# Side-chain swaps in an antibody Fv modelled against a Streptococcus suis ATP-binding membrane protein

The starting design was an antibody Fv seated against a helix and a strand of an ATP-binding membrane protein from Streptococcus suis. All structures and binding outcomes were predicted in silico, and none was measured.

Target, possibly one domain of the protein: MIIWLNGPFGVGKTTLANILHKRIENSYLYDPELLGDFLQHQLPQTVCPEDFQDYSVWRQSTYKIVFNLATKTDKIIIIPMTIYKKEYYQEIIQQLMQDKIPLEHYILLADKTTQPFWNV

Starting design: VH: EVQLVESGAEVKKPGSSVKVSCKASGDTFSASTFSWVRQAPGQGLEWMGGIIPEYDIANYAQKFQGRVTITADESTSTAYMELSSLRSEDTAVYYCARAAFVIDSDRLILAGIDVWGQGTTVTVSS VL: QSALTQPASVSGSLGQSVTISCTGSSSDVVRFVFVSWYQQHPGKAPNLMIYDTNRASGVSNRFSGSKSGNTASLTISGLQAEDEADYYCSSLGSVNRRVFGGGTKLTVL

Modelled complex:
């Protein structure tokens, strides 16, 4: 089973992921951003775009890794990751659901009263 | 400080459509999730659908799929709900509602629906 | 989509405690991290009372929320006449969808 936490950068996805991990004993945190950071630093910009989500290899690899985590373990996989384009959502999250993998997709939105995240 | 102001009451004939507006003030519109919840006379709350304006993601309850359209206009900070093919059982109060998530360093605060509009009465009669 | 089951009514005497239950399907354990409770007086819009285990701003400490397995509970201690209202639980599902329980009418005797 997958819990996918989506939302703007700095909205608190990592904080929520950590809380869920503490509350759900048989869970595993996976961070797709680490792969993106690796691809951006390792590859020239003519190969990996400045935004790694625009790189199809990142999207395909993220899907495959999460698929394997969900199918080869009995853990609840918690994924704090922003997916900001509908097409990218379709390639990763929607594809996992079409593969019949149980998935809960939560979208976190920032309250404007937490101004350091919105007005800076 | 955030307020949701809905459009006025409407009387409609069966088979027609209604479009209810919800104007947000005081807070950022794009940072919020907006839902439409209706309540028939003497009945409970029924979630109809919602929209996330920042991601252009709308979802509808299965019961209303194909009859309801929820949209948002960020330039006017206004959400809209349109319900088509009206029937007498669609007579209800229609609420717009906002949800926000607030997070501090030690606690997750997943806010529920923290701001409700005043409600729009829609009456469907022949 | 999972239904949330609440008792149709509960009652209690002034100063007593009551508990209102909200039960989902066996697959709803994760979703009950996002449970919220609403109070509605006649002719008024609902008010958020509890989200997760937290009281909303301005809500009396007589109101508390808890969760065990697939059941969330709202407990109201020290019942007052103003607590007589309808109470709804709600869960947040995929892509921020919401499910409401059928509601519970609280009568203060």
């Amino acid at each position: 089973m997958i819990i996918w936490l989506n939302g703007p950068f700095g909205v608190g996805k990592t904080t929520l992921a950590n809380i869920l991990h503490k509350r759900i004993e048989n869970s595993y945190l996976y961070d797709p951003e680490l792969l993106g950071d690796f691809l951006q630093h390792q590859l020239p910009q003519t190969v990996c775009p400045e935004d790694f989500q625009d790189y199809s290899v990142w999207r395909q690899s993220t899907y495959k890794i999460v698929f394997n985590l969900a199918t080869k373990t009995d853990k609840i996989i918690i994924i704090p990751m922003t997916i900001y384009k509908k097409e990218y959502y379709q390639e990763i999250i929607q594809q996992l659901m079409q593969d019949k993998i149980p998935l809960e997709h939560y979208i976190l939105l920032a309250d404007k009263t937490t101004q350091p995240f919105w007005n800076v | 400080e955030v307020q949701l102001v809905e459009s006025g009451a409407e009387v409609k004939k069966p088979g027609s459509s209604v479009k209810v507006s919800c104007k947000a003030s005081g807070d950022t519109f794009s940072a919020s999730t907006f839902s439409w919840v209706r309540q028939a006379p003497g009945q409970g709350l029924e979630w109809m659908g919602g929209i996330i304006p920042e991601y252009d993601i709308a979802n509808y309850a299965q019961k209303f799929q194909g009859r309801v359209t929820i949209t948002a206009d960020e330039s006017t900070s206004t959400a809209y709900m349109e319900l088509s093919s009206l029937r007498s059982e669609d007579t209800a109060v229609y609420y717009c509602a906002r949800a926000a998530f607030v997070i501090d360093s030690d606690r997750l605060i997943l806010a529920g629906i923290d701001v409700w509009g005043q409600g729009t009465t829609v009456t469907v009669s022949s | 989509q999972s239904a949330l089951t609440q008792p149709a009514s509960v009652s209690g005497s002034l100063g007593q405690s009551v508990t209102i239950s909200c039960t989902g399907s066996s697959s709803d354990v994760v979703r009950f991290v996002f449970v919220s409770w609403y109070q509605q007086h006649p002719g008024k819009a609902p008010n958020l009372m509890i989200y997760d285990t937290n009281r909303a701003s301005g809500v009396s400490n007589r109101f508390s929320g808890s969760k065990s397995g697939n059941t969330a509970s709202l407990t109201i201690s020290g019942l007052q006449a103003e607590d007589e209202a309808d109470y709804y639980c709600s869960s947040l599902g995929s892509v921020n969808r919401r499910v409401f329980g059928g509601g519970t009418k609280l009568t203060v005797l």

Numbering is sequential along each chain. Along the target strand, heavy-chain Ile52 and Phe101 lay against Ile107, and Phe101 formed a backbone hydrogen bond with target Leu109. Light-chain Phe34 and Leu92 met target Tyr106. On the target helix, Thr15, Leu16, Ile19 and Leu20 were covered by hydrophobic residues of CDR-H3 and CDR-L1, while Arg23 formed a salt bridge with light-chain Asp52.

Each mutant was built on and compared with the best design so far, called the working design.

## 1. Heavy-chain Tyr55Ile + light-chain Asn96Leu

Heavy-chain Tyr55 (CDR-H2) grazed target Ile83, Tyr84 and Ile107, and light-chain Asn96 (CDR-L3) grazed target His105 and Tyr106. Carrying both swaps, the binder underperformed the working design in predicted binding. It could not be placed confidently. Both swaps removed hydrogen-bonding groups, which may have mattered, but their effects were inseparable.

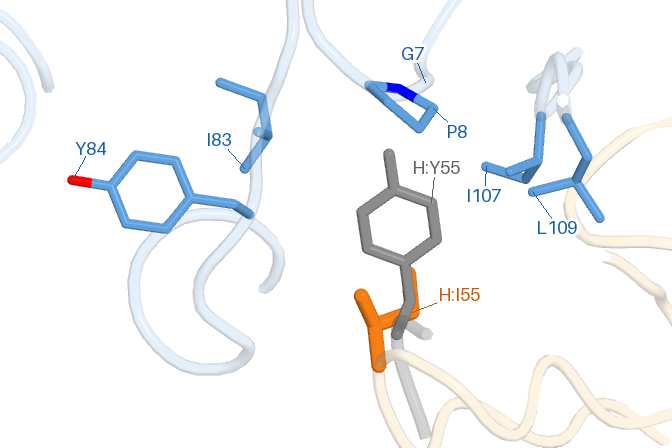
Heavy-chain Tyr55Ile, with the old side chain in gray, the new one in orange, and target residues including Ile83, Tyr84 and Ile107 in blue. In every panel, a dashed line is a polar contact in that particular model; only those that persist from model to model count as bonds in the text.

## 2. Heavy-chain Ser32Trp + Ile103His

Heavy-chain Ser32 (CDR-H1) brushed target Leu109, while heavy-chain Ile103 (CDR-H3) rested on target Gly12 and Thr15. The computed verdict on the pair was detrimental. No reliable pose emerged, so crowding by tryptophan and a poor fit for the more polar histidine both remained possible.

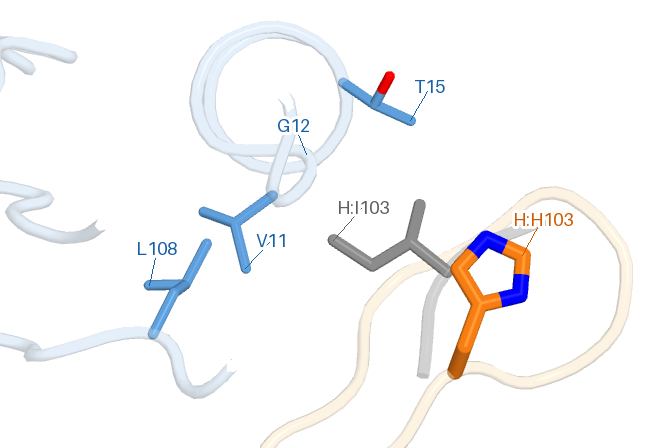
Heavy-chain Ile103His beside target Val11, Gly12, Thr15 and Leu108.

## 3. Heavy-chain Ala31Trp + Ile103Val

Heavy-chain Ala31 (CDR-H1) scarcely reached target Leu109, and heavy-chain Ile103 lay on target Gly12 and Thr15. The binder bearing both swaps was predicted to outperform the working design by a wide margin, and replaced it.

The tryptophan spread over target Asn6, Gly7, Pro8 and Ile107, and the valine met target Thr15 and Leu16. The pose shifted, bringing heavy-chain Thr33 onto target Ile107 and heavy-chain Tyr55 onto target Ile83 and Lys85. The indole plausibly buried surface beyond alanine's reach, although this mutant isolated neither swap.

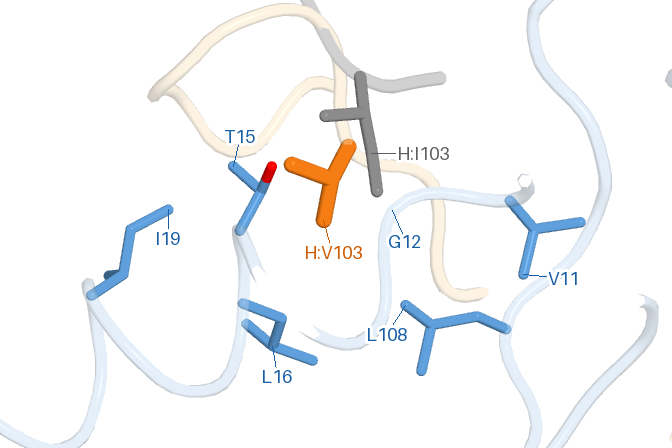
Heavy-chain Ile103Val near target Gly12, Thr15, Leu16 and Ile19.

## 4. Light-chain Arg31Gly + Ser94Phe

Target Glu104 formed a salt bridge with light-chain Arg31 (CDR-L1) and a hydrogen bond with light-chain Ser94 (CDR-L3), which also contacted target Tyr106. This mutant fell far below the working design in modelled binding.

The phenylalanine still met Tyr106, but neither new residue engaged Glu104. Light-chain Val95 also lost its backbone hydrogen bond to target His105, and light-chain Asn96 left target Met97. Removing two polar partners while adding bulk probably unsettled CDR-L3 along the strand.

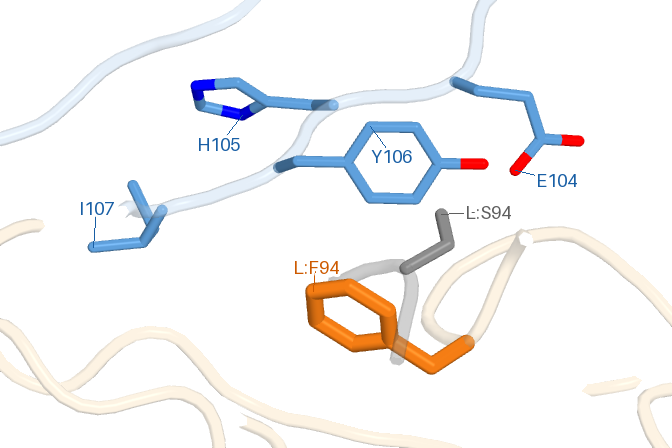
Light-chain Ser94Phe with target Glu104, His105, Tyr106 and Ile107.

## 5. Heavy-chain Trp31Asp + light-chain Asn96Phe

Heavy-chain Trp31 covered target Asn6, Gly7, Pro8 and Ile107. Light-chain Asn96 now contacted target Met97 and hydrogen-bonded to the target backbone at Leu103 and His105. The prediction for these swaps was strongly detrimental, with no dependable pose. A small, charged aspartate likely suited the largely nonpolar patch poorly, and a phenyl ring cannot reproduce an amide's hydrogen bonds. Either could have been responsible.

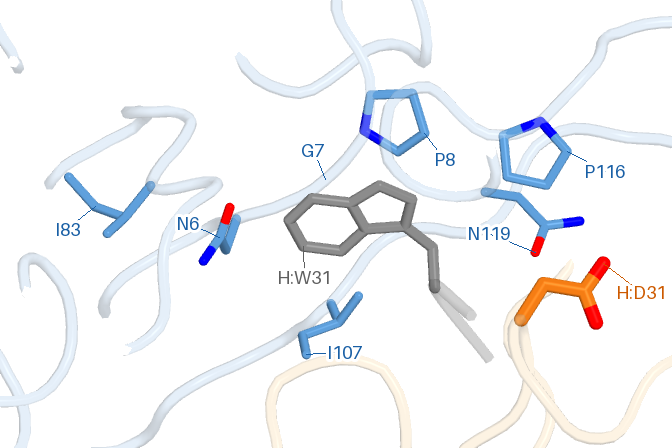
Heavy-chain Trp31Asp near target Asn6, Gly7, Pro8 and Ile107.

## 6. Light-chain Ser57Phe

Light-chain Ser57 (CDR-L2) had no persistent target contact. The binder bearing Ser57Phe was predicted to perform like the working design, and the swap was not kept. The ring reached target Phe117, near the end of the chain, but this peripheral contact apparently added little.

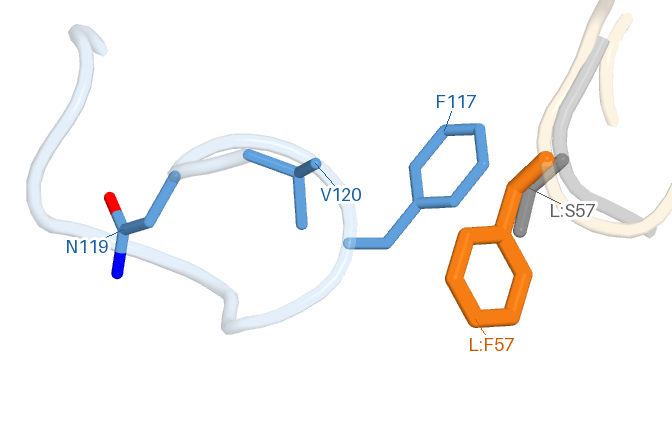
Light-chain Ser57Phe with target Phe117, Asn119 and Val120.

## 7. Heavy-chain Glu54Ile + light-chain Ser94Ala

Heavy-chain Glu54 (CDR-H2) skimmed target Tyr84, while light-chain Ser94 hydrogen-bonded to target Glu104 and lay against Tyr106. With both swaps, the binder surpassed the working design in predicted binding and was carried forward.

The isoleucine still only skimmed Tyr84, and the alanine nestled against Glu104 and Tyr106, so the serine's hydrogen bond appeared dispensable. Heavy-chain Trp31 gained target Thr82 and Tyr84, and heavy-chain Val102 gained target Asp111, although heavy-chain Tyr55 lost its packing against target Ile83. The benefit may have come from this resettling, and neither swap could be credited alone.

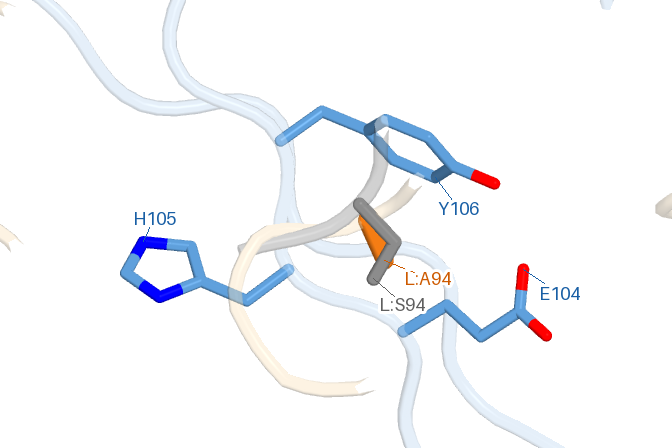
Light-chain Ser94Ala beside target Glu104, His105 and Tyr106.

## 8. Heavy-chain Asp106Trp

Heavy-chain Asp106 (CDR-H3) made glancing contact with target Thr15 and Ile19. The modelled effect of Asp106Trp was detrimental. The tryptophan found no lasting partner. Heavy-chain Leu110 gained target Leu16, but heavy-chain Trp31 lost target Tyr84, and light-chain Arg31 and Ala94 lost target Glu104. The added bulk seemingly disturbed the interface indirectly.

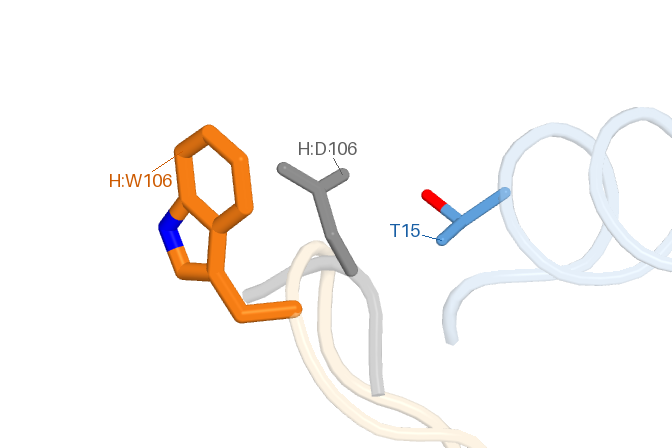
Heavy-chain Asp106Trp with target Thr15.

## 9. Heavy-chain Trp31Asp + Phe101His

Heavy-chain Trp31 occupied a target patch including Pro8, Thr82, Tyr84 and Ile107. Heavy-chain Phe101 (CDR-H3) lay against target Leu16, Tyr106 and Leu108, with a backbone hydrogen bond to Leu109. The double mutant was predicted to underperform the working design severely. Its placement was uncertain, but exchanging two large hydrophobic side chains for smaller polar ones probably sacrificed much buried surface.

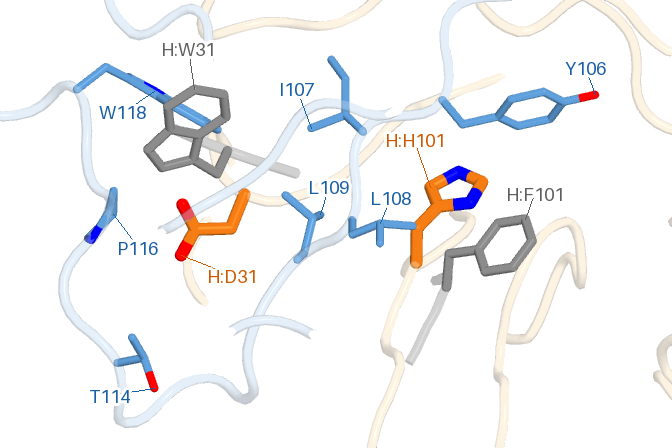
Heavy-chain Trp31Asp + Phe101His near target Tyr106, Ile107, Leu108 and Leu109.

## 10. Heavy-chain Trp31Ile

Heavy-chain Trp31, which spanned the target from Asn6, Gly7 and Pro8 to Tyr84 and Ile107, was here swapped alone. Carrying isoleucine, the binder trailed the working design in computed binding. The new side chain contacted only target Leu109. Hydrophobicity alone therefore seemed insufficient, and the patch likely needed the breadth of the indole.

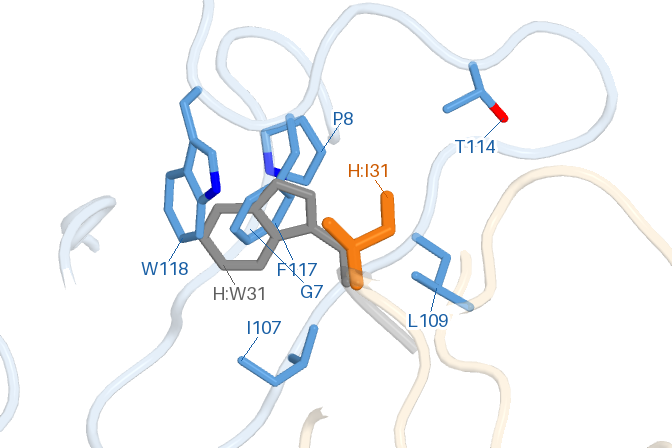
Heavy-chain Trp31Ile near target Gly7, Pro8, Ile107 and Leu109.

## 11. Heavy-chain Asn59Ser

Heavy-chain Asn59 (CDR-H2) lightly touched target Tyr89 and Met97. The computed verdict on Asn59Ser was inconsequential, and asparagine stayed. The serine made no stable contact, and heavy-chain Thr33 slipped off target Ile107, suggesting that these contacts carried little weight.

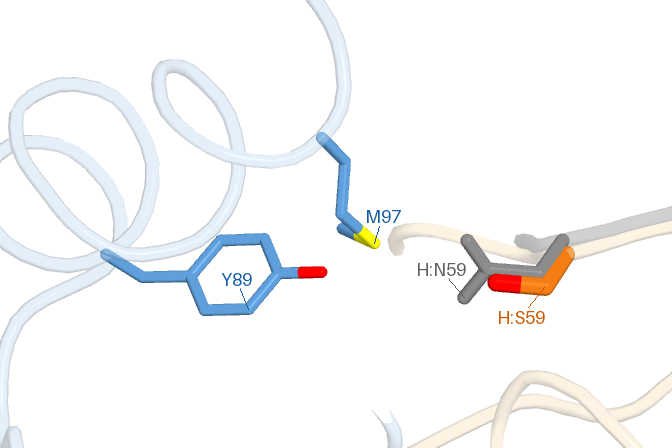
Heavy-chain Asn59Ser with target Tyr89 and Met97.

## 12. Heavy-chain Tyr55Trp

Heavy-chain Tyr55 now hydrogen-bonded to target Asn6 and the backbone of Ile83, while resting against target Lys85, Lys86 and Tyr89. The binder bearing Tyr55Trp was predicted to underperform the working design.

The tryptophan packed broadly on the same region and made a backbone hydrogen bond to Lys86, but both original hydrogen bonds disappeared. Heavy-chain Trp31 also lost target Asn6 and Thr82. The site appeared to favor tyrosine's hydroxyl and fit over a larger ring.

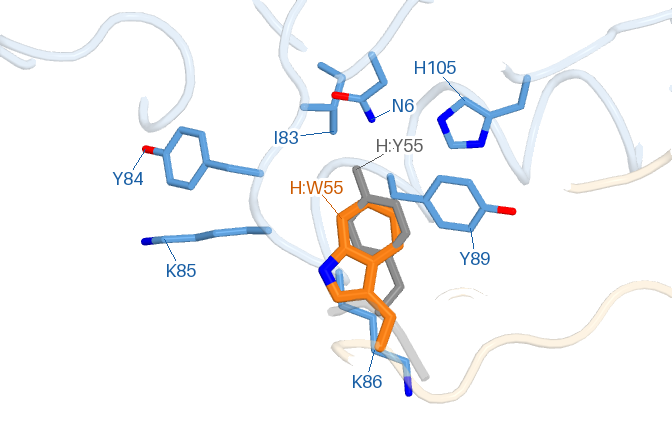
Heavy-chain Tyr55Trp among target Asn6, Ile83, Lys85, Lys86 and Tyr89.

## 13. Light-chain Leu92Ser

Light-chain Leu92 (CDR-L3), initially against target Tyr106, no longer held a consistent contact. With Leu92Ser, the binder exceeded the working design in predicted binding and took its place.

The serine both touched and hydrogen-bonded to Tyr106. Heavy-chain Tyr55 regained its packing against target Ile83, while light-chain Val33 lost target Arg23. A small hydroxyl-bearing side chain probably complemented the target tyrosine better than leucine did in this pose.

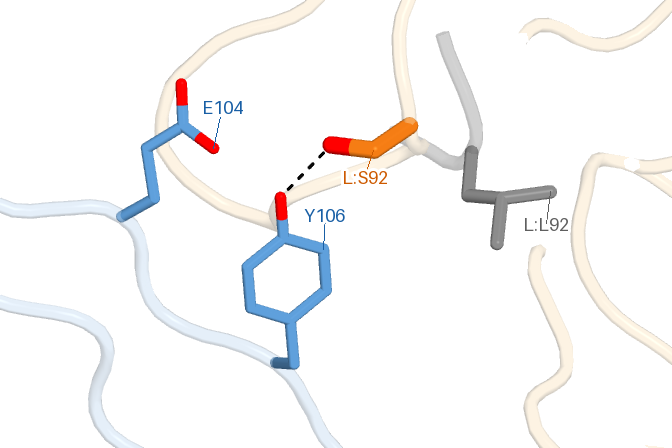
Light-chain Leu92Ser beside target Glu104 and Tyr106.

## 14. Heavy-chain Tyr55Ser + light-chain Phe32His

Heavy-chain Tyr55 hydrogen-bonded to target Asn6 and Ile83 and lay along Lys85, Lys86 and Tyr89. Light-chain Phe32 (CDR-L1) sat among target Met1, Ile3, Ile24 and Ile76. The modelled effect of the pair was strongly detrimental, and no trustworthy pose was obtained. Serine was presumably too short to place its hydroxyl as tyrosine had, and histidine may have been too polar for the hydrophobic cluster. Their shares were unresolved.

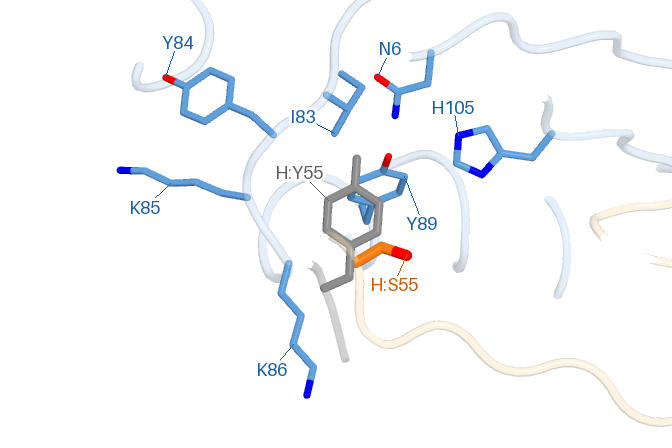
Heavy-chain Tyr55Ser near target Asn6, Ile83, Lys85, Lys86 and Tyr89.

## 15. Heavy-chain Asp106Tyr + light-chain Asn96Ile

Heavy-chain Asp106 brushed target Thr15 and Ile19, while light-chain Asn96 met target Met97 and hydrogen-bonded to the target backbone at Leu103 and His105. The binder bearing both swaps was predicted to fall far short of the working design.

The tyrosine only grazed Ile19, and the isoleucine had no steady partner. Packing also changed elsewhere, with heavy-chain Ile57 leaving target Gln90. Loss of the amide's hydrogen bonds was a likely contributor, consistent with mutants 1 and 5, but that position was never swapped alone, and mutant 8 had already disfavored a large ring in place of Asp106.

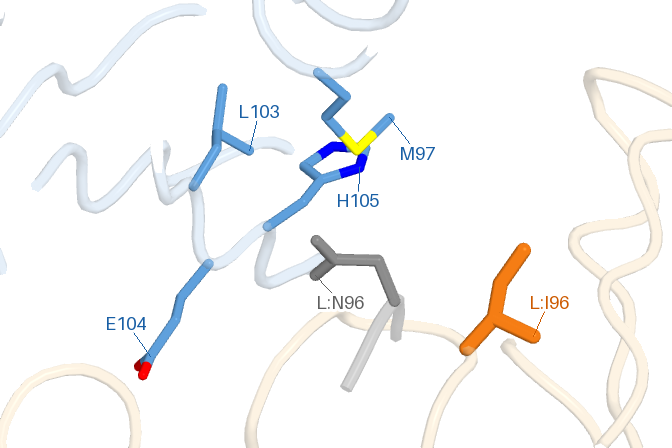
Light-chain Asn96Ile with target Met97, Leu103, Glu104 and His105.

## 16. Light-chain Arg97Lys

Light-chain Arg97 (CDR-L3) formed a salt bridge with target Glu104. Carrying Arg97Lys, the binder matched the working design in predicted binding, and arginine was retained. The lysine kept the charge without a stable contact, so this particular bridge seemed nonessential.

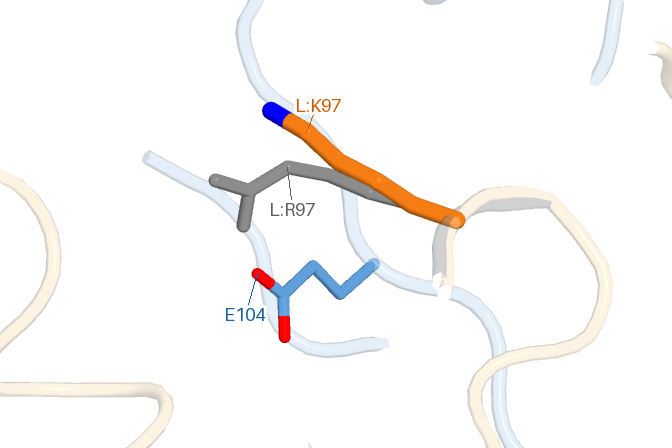
Light-chain Arg97Lys with target Glu104.

## The top-ranked design and what the predictions favored

Mutant 13 ranked highest, far above the start in predicted binding, and its interface was modelled with confidence. It carried heavy-chain Ala31Trp + Glu54Ile + Ile103Val and light-chain Leu92Ser + Ser94Ala.

Final design: VH: EVQLVESGAEVKKPGSSVKVSCKASGDTFSWSTFSWVRQAPGQGLEWMGGIIPIYDIANYAQKFQGRVTITADESTSTAYMELSSLRSEDTAVYYCARAAFVVDSDRLILAGIDVWGQGTTVTVSS VL: QSALTQPASVSGSLGQSVTISCTGSSSDVVRFVFVSWYQQHPGKAPNLMIYDTNRASGVSNRFSGSKSGNTASLTISGLQAEDEADYYCSSSGAVNRRVFGGGTKLTVL

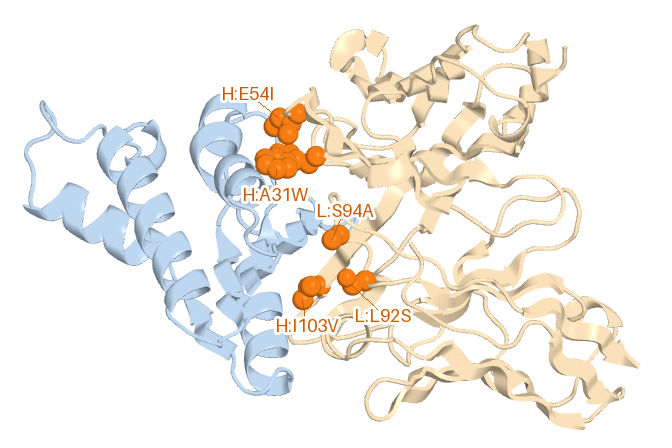
The final complex, with the target in pale blue, the binder in pale orange, and side chains that differ from the start as orange spheres.

On the heavy chain, the predictions favored tryptophan at position 31, covering target Pro8, Tyr84 and Ile107, and tyrosine at 55, hydrogen-bonding to target Asn6 and the Ile83 backbone. Single swaps supported both. Nonpolar side chains also appeared suitable at heavy-chain 101 on the target strand, heavy-chain 103 on the helix, and light-chain 32 in the hydrophobic cluster, although this evidence came from paired swaps.

Along the target strand from Leu103 to Tyr106, the predictions favored compact light-chain residues: serine at 92 and, less certainly, alanine at 94 and an asparagine at 96 bonded to the target backbone. They disfavored shrinking the aromatic anchors or making them more polar, replacing well-placed hydrogen bonds with hydrophobic bulk, and adding a large ring at heavy-chain 106, where it found little to pack against.